Scientist: The target is the type III secretion chaperone SycN from Endozoicomonas.

Target sequence: MDWRDEVVSDIGRGMGIEGLSFGVSGVISIEFESERTLYLETQEEGVLIYMVQELSRFDASKSLVHALRKCHYTQSLLLPLQVGLKGEEELVWLIYLNNEQFSRPTVESVIETLIRQSEQLAAA

Starting binder: MKAKVRRWYLEAFGQAIYIVRLVRGDSSLGAIIFADTTRETVEENIRLHLEVFGVSPDYLEKVVEAYLKARNEKLERYEVPLN

In silico complex, binder last:
Amino acid sequence: MDWRDEVVSDIGRGMGIEGLSFGVSGVISIEFESERTLYLETQEEGVLIYMVQELSRFDASKSLVHALRKCHYTQSLLLPLQVGLKGEEELVWLIYLNNEQFSRPTVESVIETLIRQSEQLAAA
Amino acid sequence: MKAKVRRWYLEAFGQAIYIVRLVRGDSSLGAIIFADTTRETVEENIRLHLEVFGVSPDYLEKVVEAYLKARNEKLERYEVPLN
Repeated sequence: MDWRDEVVSDIGRGMGIEGLSFGVSGVISIEFESERTLYLETQEEGVLIYMVQELSRFDASKSLVHALRKCHYTQSLLLPLQVGLKGEEELVWLIYLNNEQFSRPTVESVIETLIRQSEQLAAA
Repeated sequence: MKAKVRRWYLEAFGQAIYIVRLVRGDSSLGAIIFADTTRETVEENIRLHLEVFGVSPDYLEKVVEAYLKARNEKLERYEVPLN
């Protein structure tokens, strides 16, 4: 059993999702309310955790500037938050965890961060 | 200080993305993600990135050129010194 699947299975149970695993694709997707989708995607030496947020009610450039200022205030952390636009209407928040960093507490903290940042952007 | 460009193919997107990161010594000063888009949009967003982190606008051309090289040659990693 892949130890990363064990980590996400435990996280899934805490969210009420049984059997959460990366599977053959290496991708987990979790839809949130308010047109947001959380992805966890395996890489050779780590896992990408990213939130895609639709911007249908906001100017994309203003949203990007706001989001970049949030990244500036977190730059001293070990887990740099990254942000950018996919197309013209979707903002992507992304954190990469290497295999050493990929643990239940850290992943839960990352997910909380992505949820909080995306919610704060929508309220701006 | 450096600009680092990383290319990752995302299965969820079915396409490559390019992450442009600003690095000062051992520290990352944030990063911005580009999916396939125009040079003009990349230039504008990199200018904003530099401004937000208080980095000299004189580096804009070098950062944009680093992104373009990585994109055009599909380099998994590429970096360029800025100063």

Colleague: All structures and binding effects here are computed estimates, untested by experiment.

Scientist: What happens with the binder mutations Glu11 to Trp, Ile19 to Tyr and Val52 to Met?

Colleague: Predicted binding is greatly reduced, so the start remains the incumbent. Originally, Glu11 meets target Val27 and Glu41, Ile19 meets target Gln82, and Val52 meets target Leu68 and Arg69. The larger replacements may crowd these sites, but no reliable pose emerges to show it.

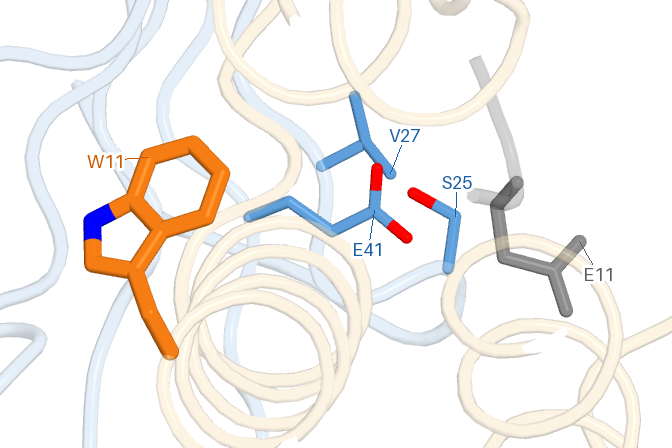
Glu11 to Trp, overlaid on the incumbent's pose, with the old side chain gray, the new orange, and target Ser25, Val27 and Glu41 blue. Here and below, any dashes link polar atoms that lie close in one sampled model; some don't hold up in repeat predictions, and the text doesn't count them.

Scientist: And Leu10 to His with Val52 to Ile?

Colleague: This candidate has reduced predicted binding. On the binder's first strand, His10 hydrogen-bonds to target Glu41 and Tyr50, where leucine simply packed. Those bonds may not repay the cost of burying a polar ring. Ile52 also trades target Arg69 for Val65.

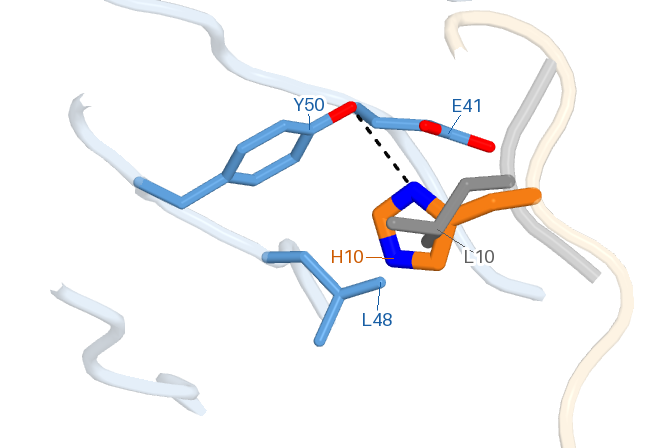
Leu10 to His beside target Glu41, Leu48 and Tyr50.

Scientist: What about Ala12 to Ile, Ser28 to Asn and Val52 to Ala?

Colleague: Predicted binding is reduced. Loop residue Ile12 reaches target Val27 but loses the backbone hydrogen bond to Glu41. Ala52 seems too short to preserve packing against target Leu68 and Arg69, and position 28 stays peripheral.

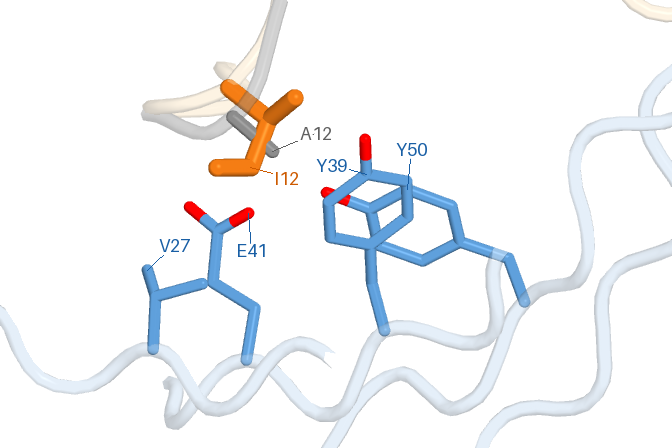
Ala12 to Ile with target Val27, Tyr39, Glu41 and Tyr50.

Scientist: Glu11 to Met, Ile17 to Met and Ile33 to Asn?

Colleague: Predicted binding is sharply reduced, and the binder cannot be placed reliably. The incumbent's Ile33 pairs its backbone with target Val83 and packs against Val92 and Leu94. Polar asparagine probably suits that greasy patch poorly, though either methionine could contribute.

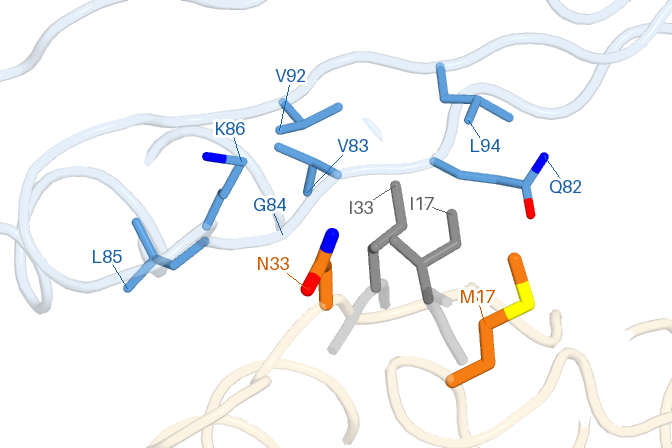
Ile33 to Asn and Ile17 to Met, overlaid on the incumbent's pose, near target Val83, Val92 and Leu94.

Scientist: How do Leu10 to Phe, Leu29 to Met and Val52 to Phe fare?

Colleague: Predicted binding is improved, and all three enter the incumbent. Phe10 leaves target Glu41, keeps Tyr50 and adds hydrophobic Leu48 and Leu94. From the binder's helix, Phe52 lies against target Arg69 and His72, both plausible partners for a ring. Met29 makes no consistent contact, but the individual effects are unresolved.

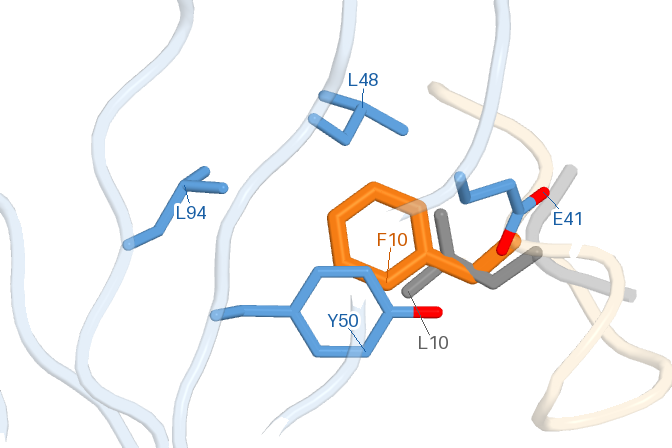
Leu10 to Phe among target Glu41, Leu48, Tyr50 and Leu94.

Scientist: What follows from Phe13 to Leu, Arg21 to Leu and Glu44 to Pro?

Colleague: Greatly reduced predicted binding. Leu13 keeps target Tyr50 and Lys86 but misses the target's Val52 and Val92, which the ring reached. Leu21 cannot make arginine's hydrogen bond to target Gln82, and proline may distort the binder's helix.

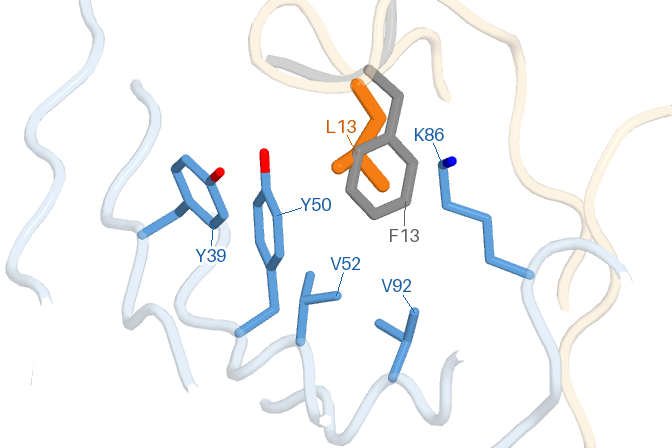
Phe13 to Leu with target Tyr50, Val52, Lys86 and Val92.

Scientist: And Glu11 to Gln, Thr38 to Asn and Phe52 to Lys?

Colleague: Predicted binding is strongly reduced. Lys52 replaces aromatic packing with a positive charge near target Arg69, suggesting repulsion. The other mutations look milder: Gln11 loses target Val27 but keeps Glu41, and Asn38 preserves the bonds to target Glu88.

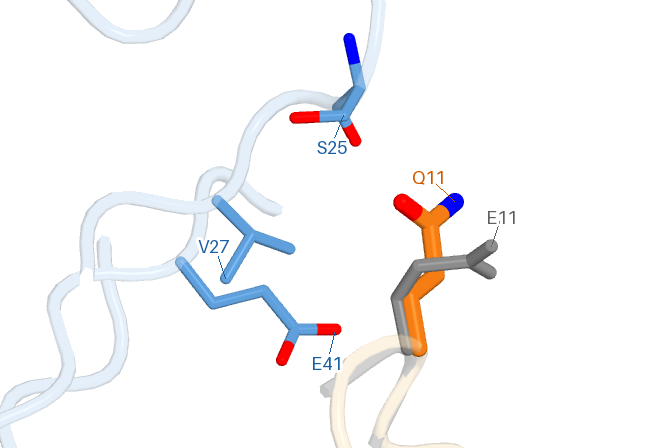
Glu11 to Gln near target Ser25, Val27 and Glu41.

Scientist: Consider Trp8 to Met, Ile33 to Leu and Thr37 to Asp.

Colleague: Together they leave predicted binding greatly reduced. Leu33 loses the backbone bonds to target Val83 and Leu85, and Asp37 loses threonine's bonds to the target backbone at Leu85 and Gly87. Weaker strand pairing is a plausible cause. Met8 retains its packing but drops a hydrogen bond to target Gln43.

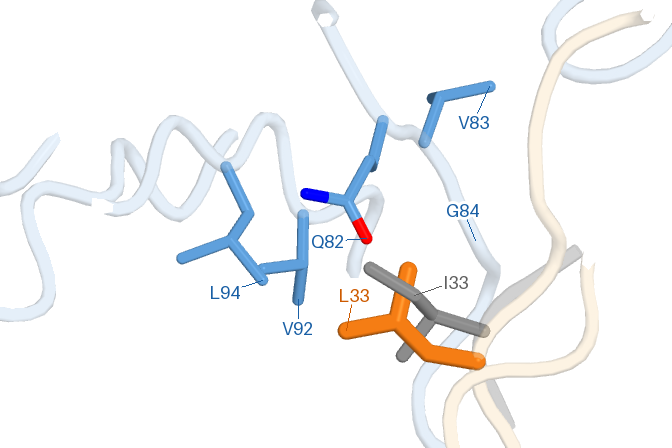
Ile33 to Leu beside target Gln82, Val83 and Gly84.

Scientist: What about Glu11 to Trp with Thr41 to His?

Colleague: Predicted binding is sharply reduced. Trp11 keeps its backbone bond to target Glu41 but loses Val27, while His41 still bonds to target Glu88. Binder Trp8 loses its bond to target Gln43, yet these changes hardly explain so large a drop.

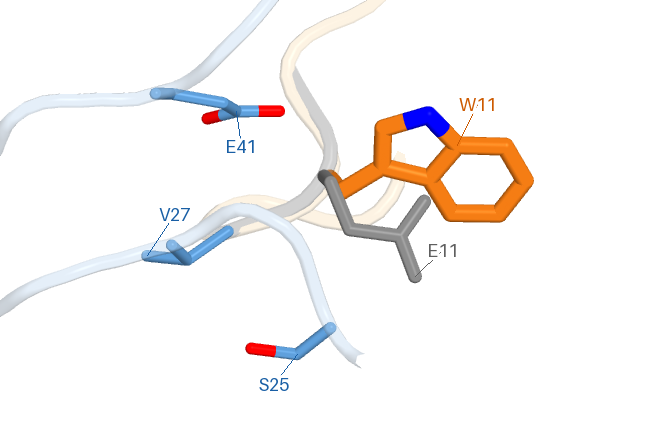
Glu11 to Trp with target Ser25, Val27 and Glu41.

Scientist: Phe10 back to Leu, together with Ala31 to Leu?

Colleague: Predicted binding is greatly improved, making this the incumbent. Leu10 keeps only target Tyr50, and Leu31, like alanine, merely grazes the target. However, the pose shifts, bringing binder Met29 onto target Leu68 and His72, and binder Ile19 onto target Gln82. The gain may come from that reseating, with neither mutation separately credited.

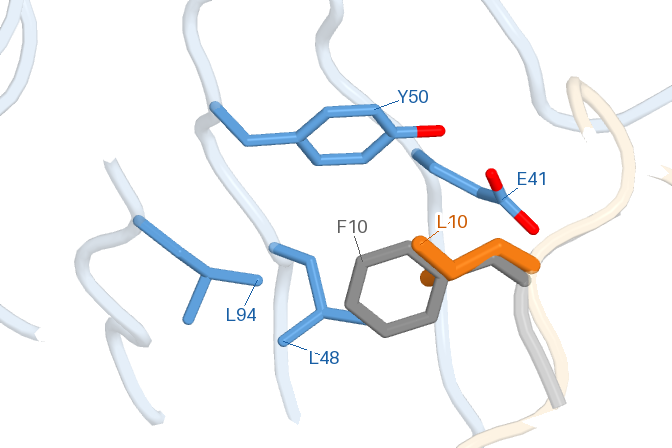
Phe10 to Leu among target Glu41, Leu48, Tyr50 and Leu94.

Scientist: How about Asp26 to Ser and Ile32 to Gln?

Colleague: Here predicted binding is reduced. On the binder's third strand, the incumbent's Ile32 covers target Gln82, Val83, Val92 and Leu94. Glutamine adds a bond to the backbone of target Val92 but loses Gln82 and Leu94, suggesting that nonpolar coverage matters more. Position 26 stays out of steady contact.

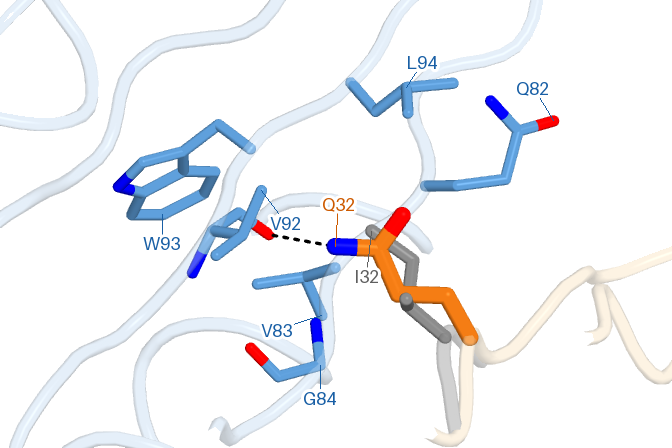
Ile32 to Gln near target Gln82, Val83, Val92 and Leu94.

Scientist: And Glu11 to His, Met29 to Leu and Phe53 to Glu?

Colleague: That combination has reduced predicted binding. His11 adds a hydrogen bond to target Glu41 but loses Val27, and Leu29 exchanges target His72 for Cys71. Position 53 has no lasting target contact either way, so any effect there is probably indirect.

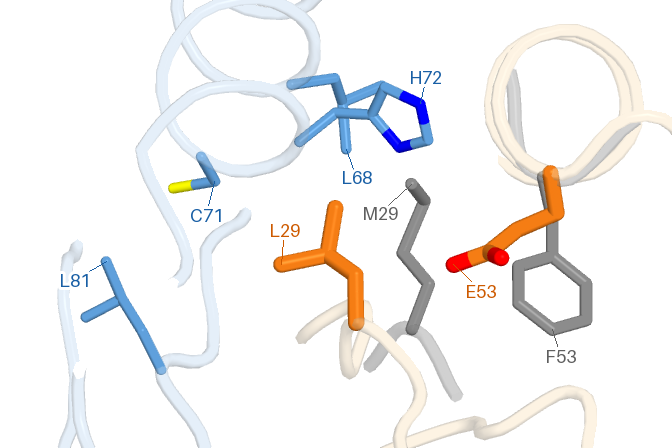
Met29 to Leu and Phe53 to Glu with target Leu68, Cys71 and His72.

Scientist: Trp8 to Phe with Asn45 to Leu?

Colleague: Predicted binding is essentially unchanged, and the incumbent stays. Phe8 rests against the same target residues, Gln43, Leu48 and Tyr96, so a smaller ring appears sufficient. Leu45 only brushes target Leu64, where asparagine packed.

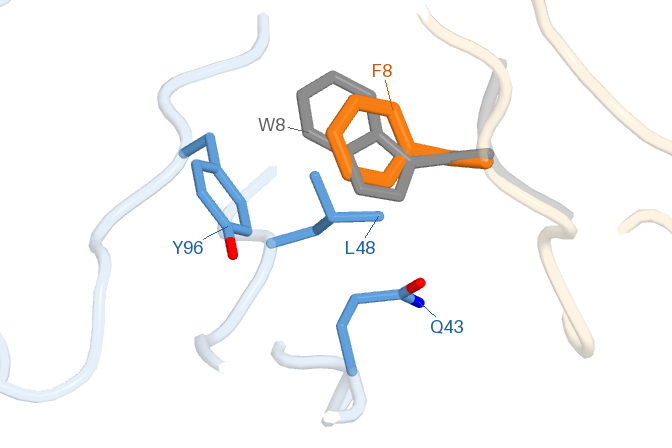
Trp8 to Phe beside target Gln43, Leu48 and Tyr96.

Scientist: What do Phe13 to Ser, Arg24 to Leu and Leu31 to Phe do?

Colleague: They leave predicted binding reduced. Phe31 gains firmer contact with target Leu64, Leu68 and Gly84, but little Ser13 gives up packing against target Tyr50, Val52 and Lys86. That loss may outweigh the gain. Position 24 has no regular target partner.

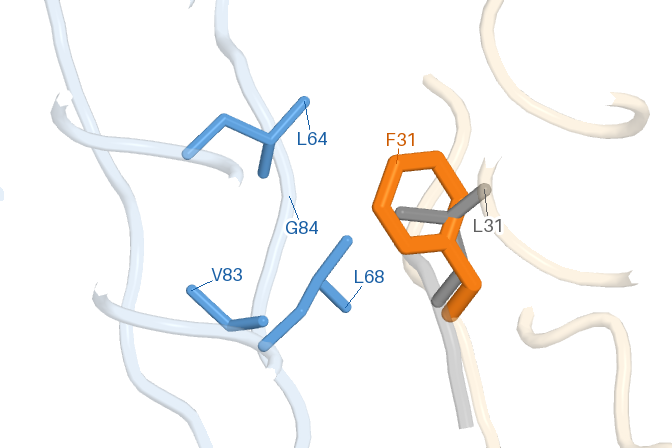
Leu31 to Phe near target Leu64, Leu68, Val83 and Gly84.

Scientist: And Ile17 to Val, Ile19 to Thr and Phe52 to Leu?

Colleague: With predicted binding about unchanged, these are not carried forward. Leu52 covers target Val65, Leu68 and Arg69 as phenylalanine does, suggesting that a ring is optional. Thr19 retains target Gln82, and Val17 loses only a faint touch on target Leu94.

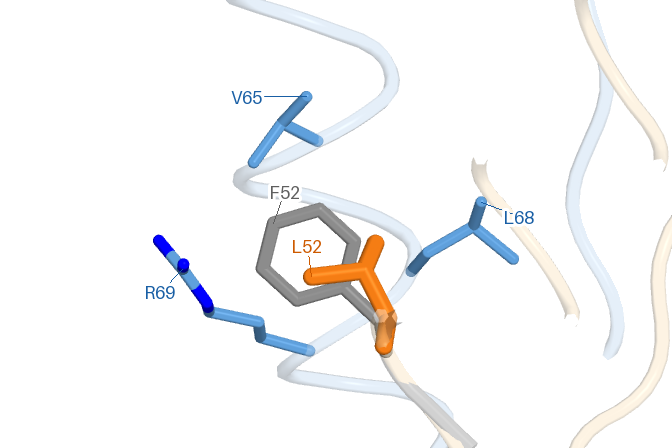
Phe52 to Leu with target Val65, Leu68 and Arg69.

Scientist: What about Tyr9 to Thr and Ile32 to Ser?

Colleague: Predicted binding is reduced. Ser32 keeps the backbone bond to target Val83 but loses all of isoleucine's packing, while position 9 remains marginal. Backbone pairing apparently benefits from a hydrophobic side chain alongside it.

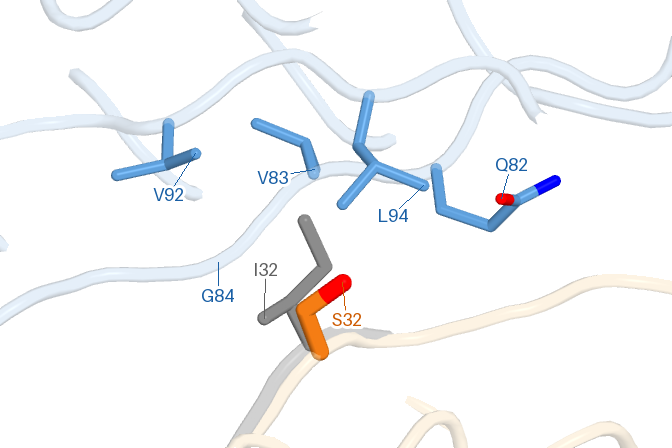
Ile32 to Ser beside target Gln82, Val83, Val92 and Leu94.

Scientist: Which candidate is best overall?

Colleague: The one carrying Leu29 to Met, Ala31 to Leu and Val52 to Phe, with Leu10 restored. Its predicted binding is greatly improved over the start.

Final binder: MKAKVRRWYLEAFGQAIYIVRLVRGDSSMGLIIFADTTRETVEENIRLHLEFFGVSPDYLEKVVEAYLKARNEKLERYEVPLN

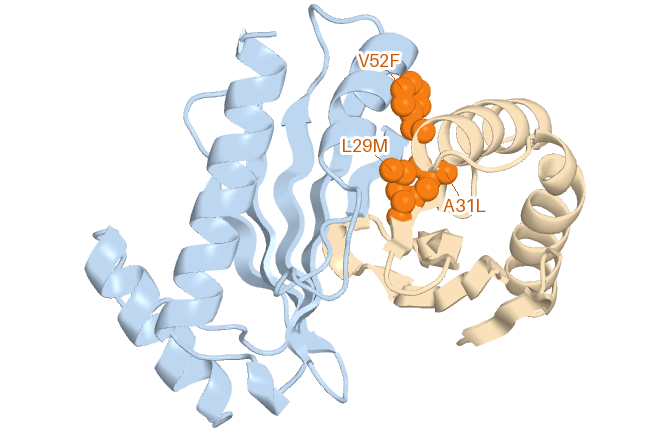
The final complex, with the target pale blue, the binder pale orange, and side chains differing from the start as orange spheres.

Scientist: So what does this target want from a binder?

Colleague: The predictions favor a strand paired with target Val83, with hydrophobic binder Ile32 and Phe34 covering the sheet around target Val92. They also favor a ring at binder position 13 near target Tyr50, Trp or Phe at 8, and retaining Leu10, Glu11, Ala12 and hydrogen-bonding Arg21. Near target Leu68, they favor binder Met29 and Leu31, with Phe or Leu at 52.

Because the mutations come in groups, each preference is an inference. The predictions argue against polar residues at binder position 32, smaller ones at 13, positive charge beside target Arg69, and disturbing the strand pairing around binder Ile33.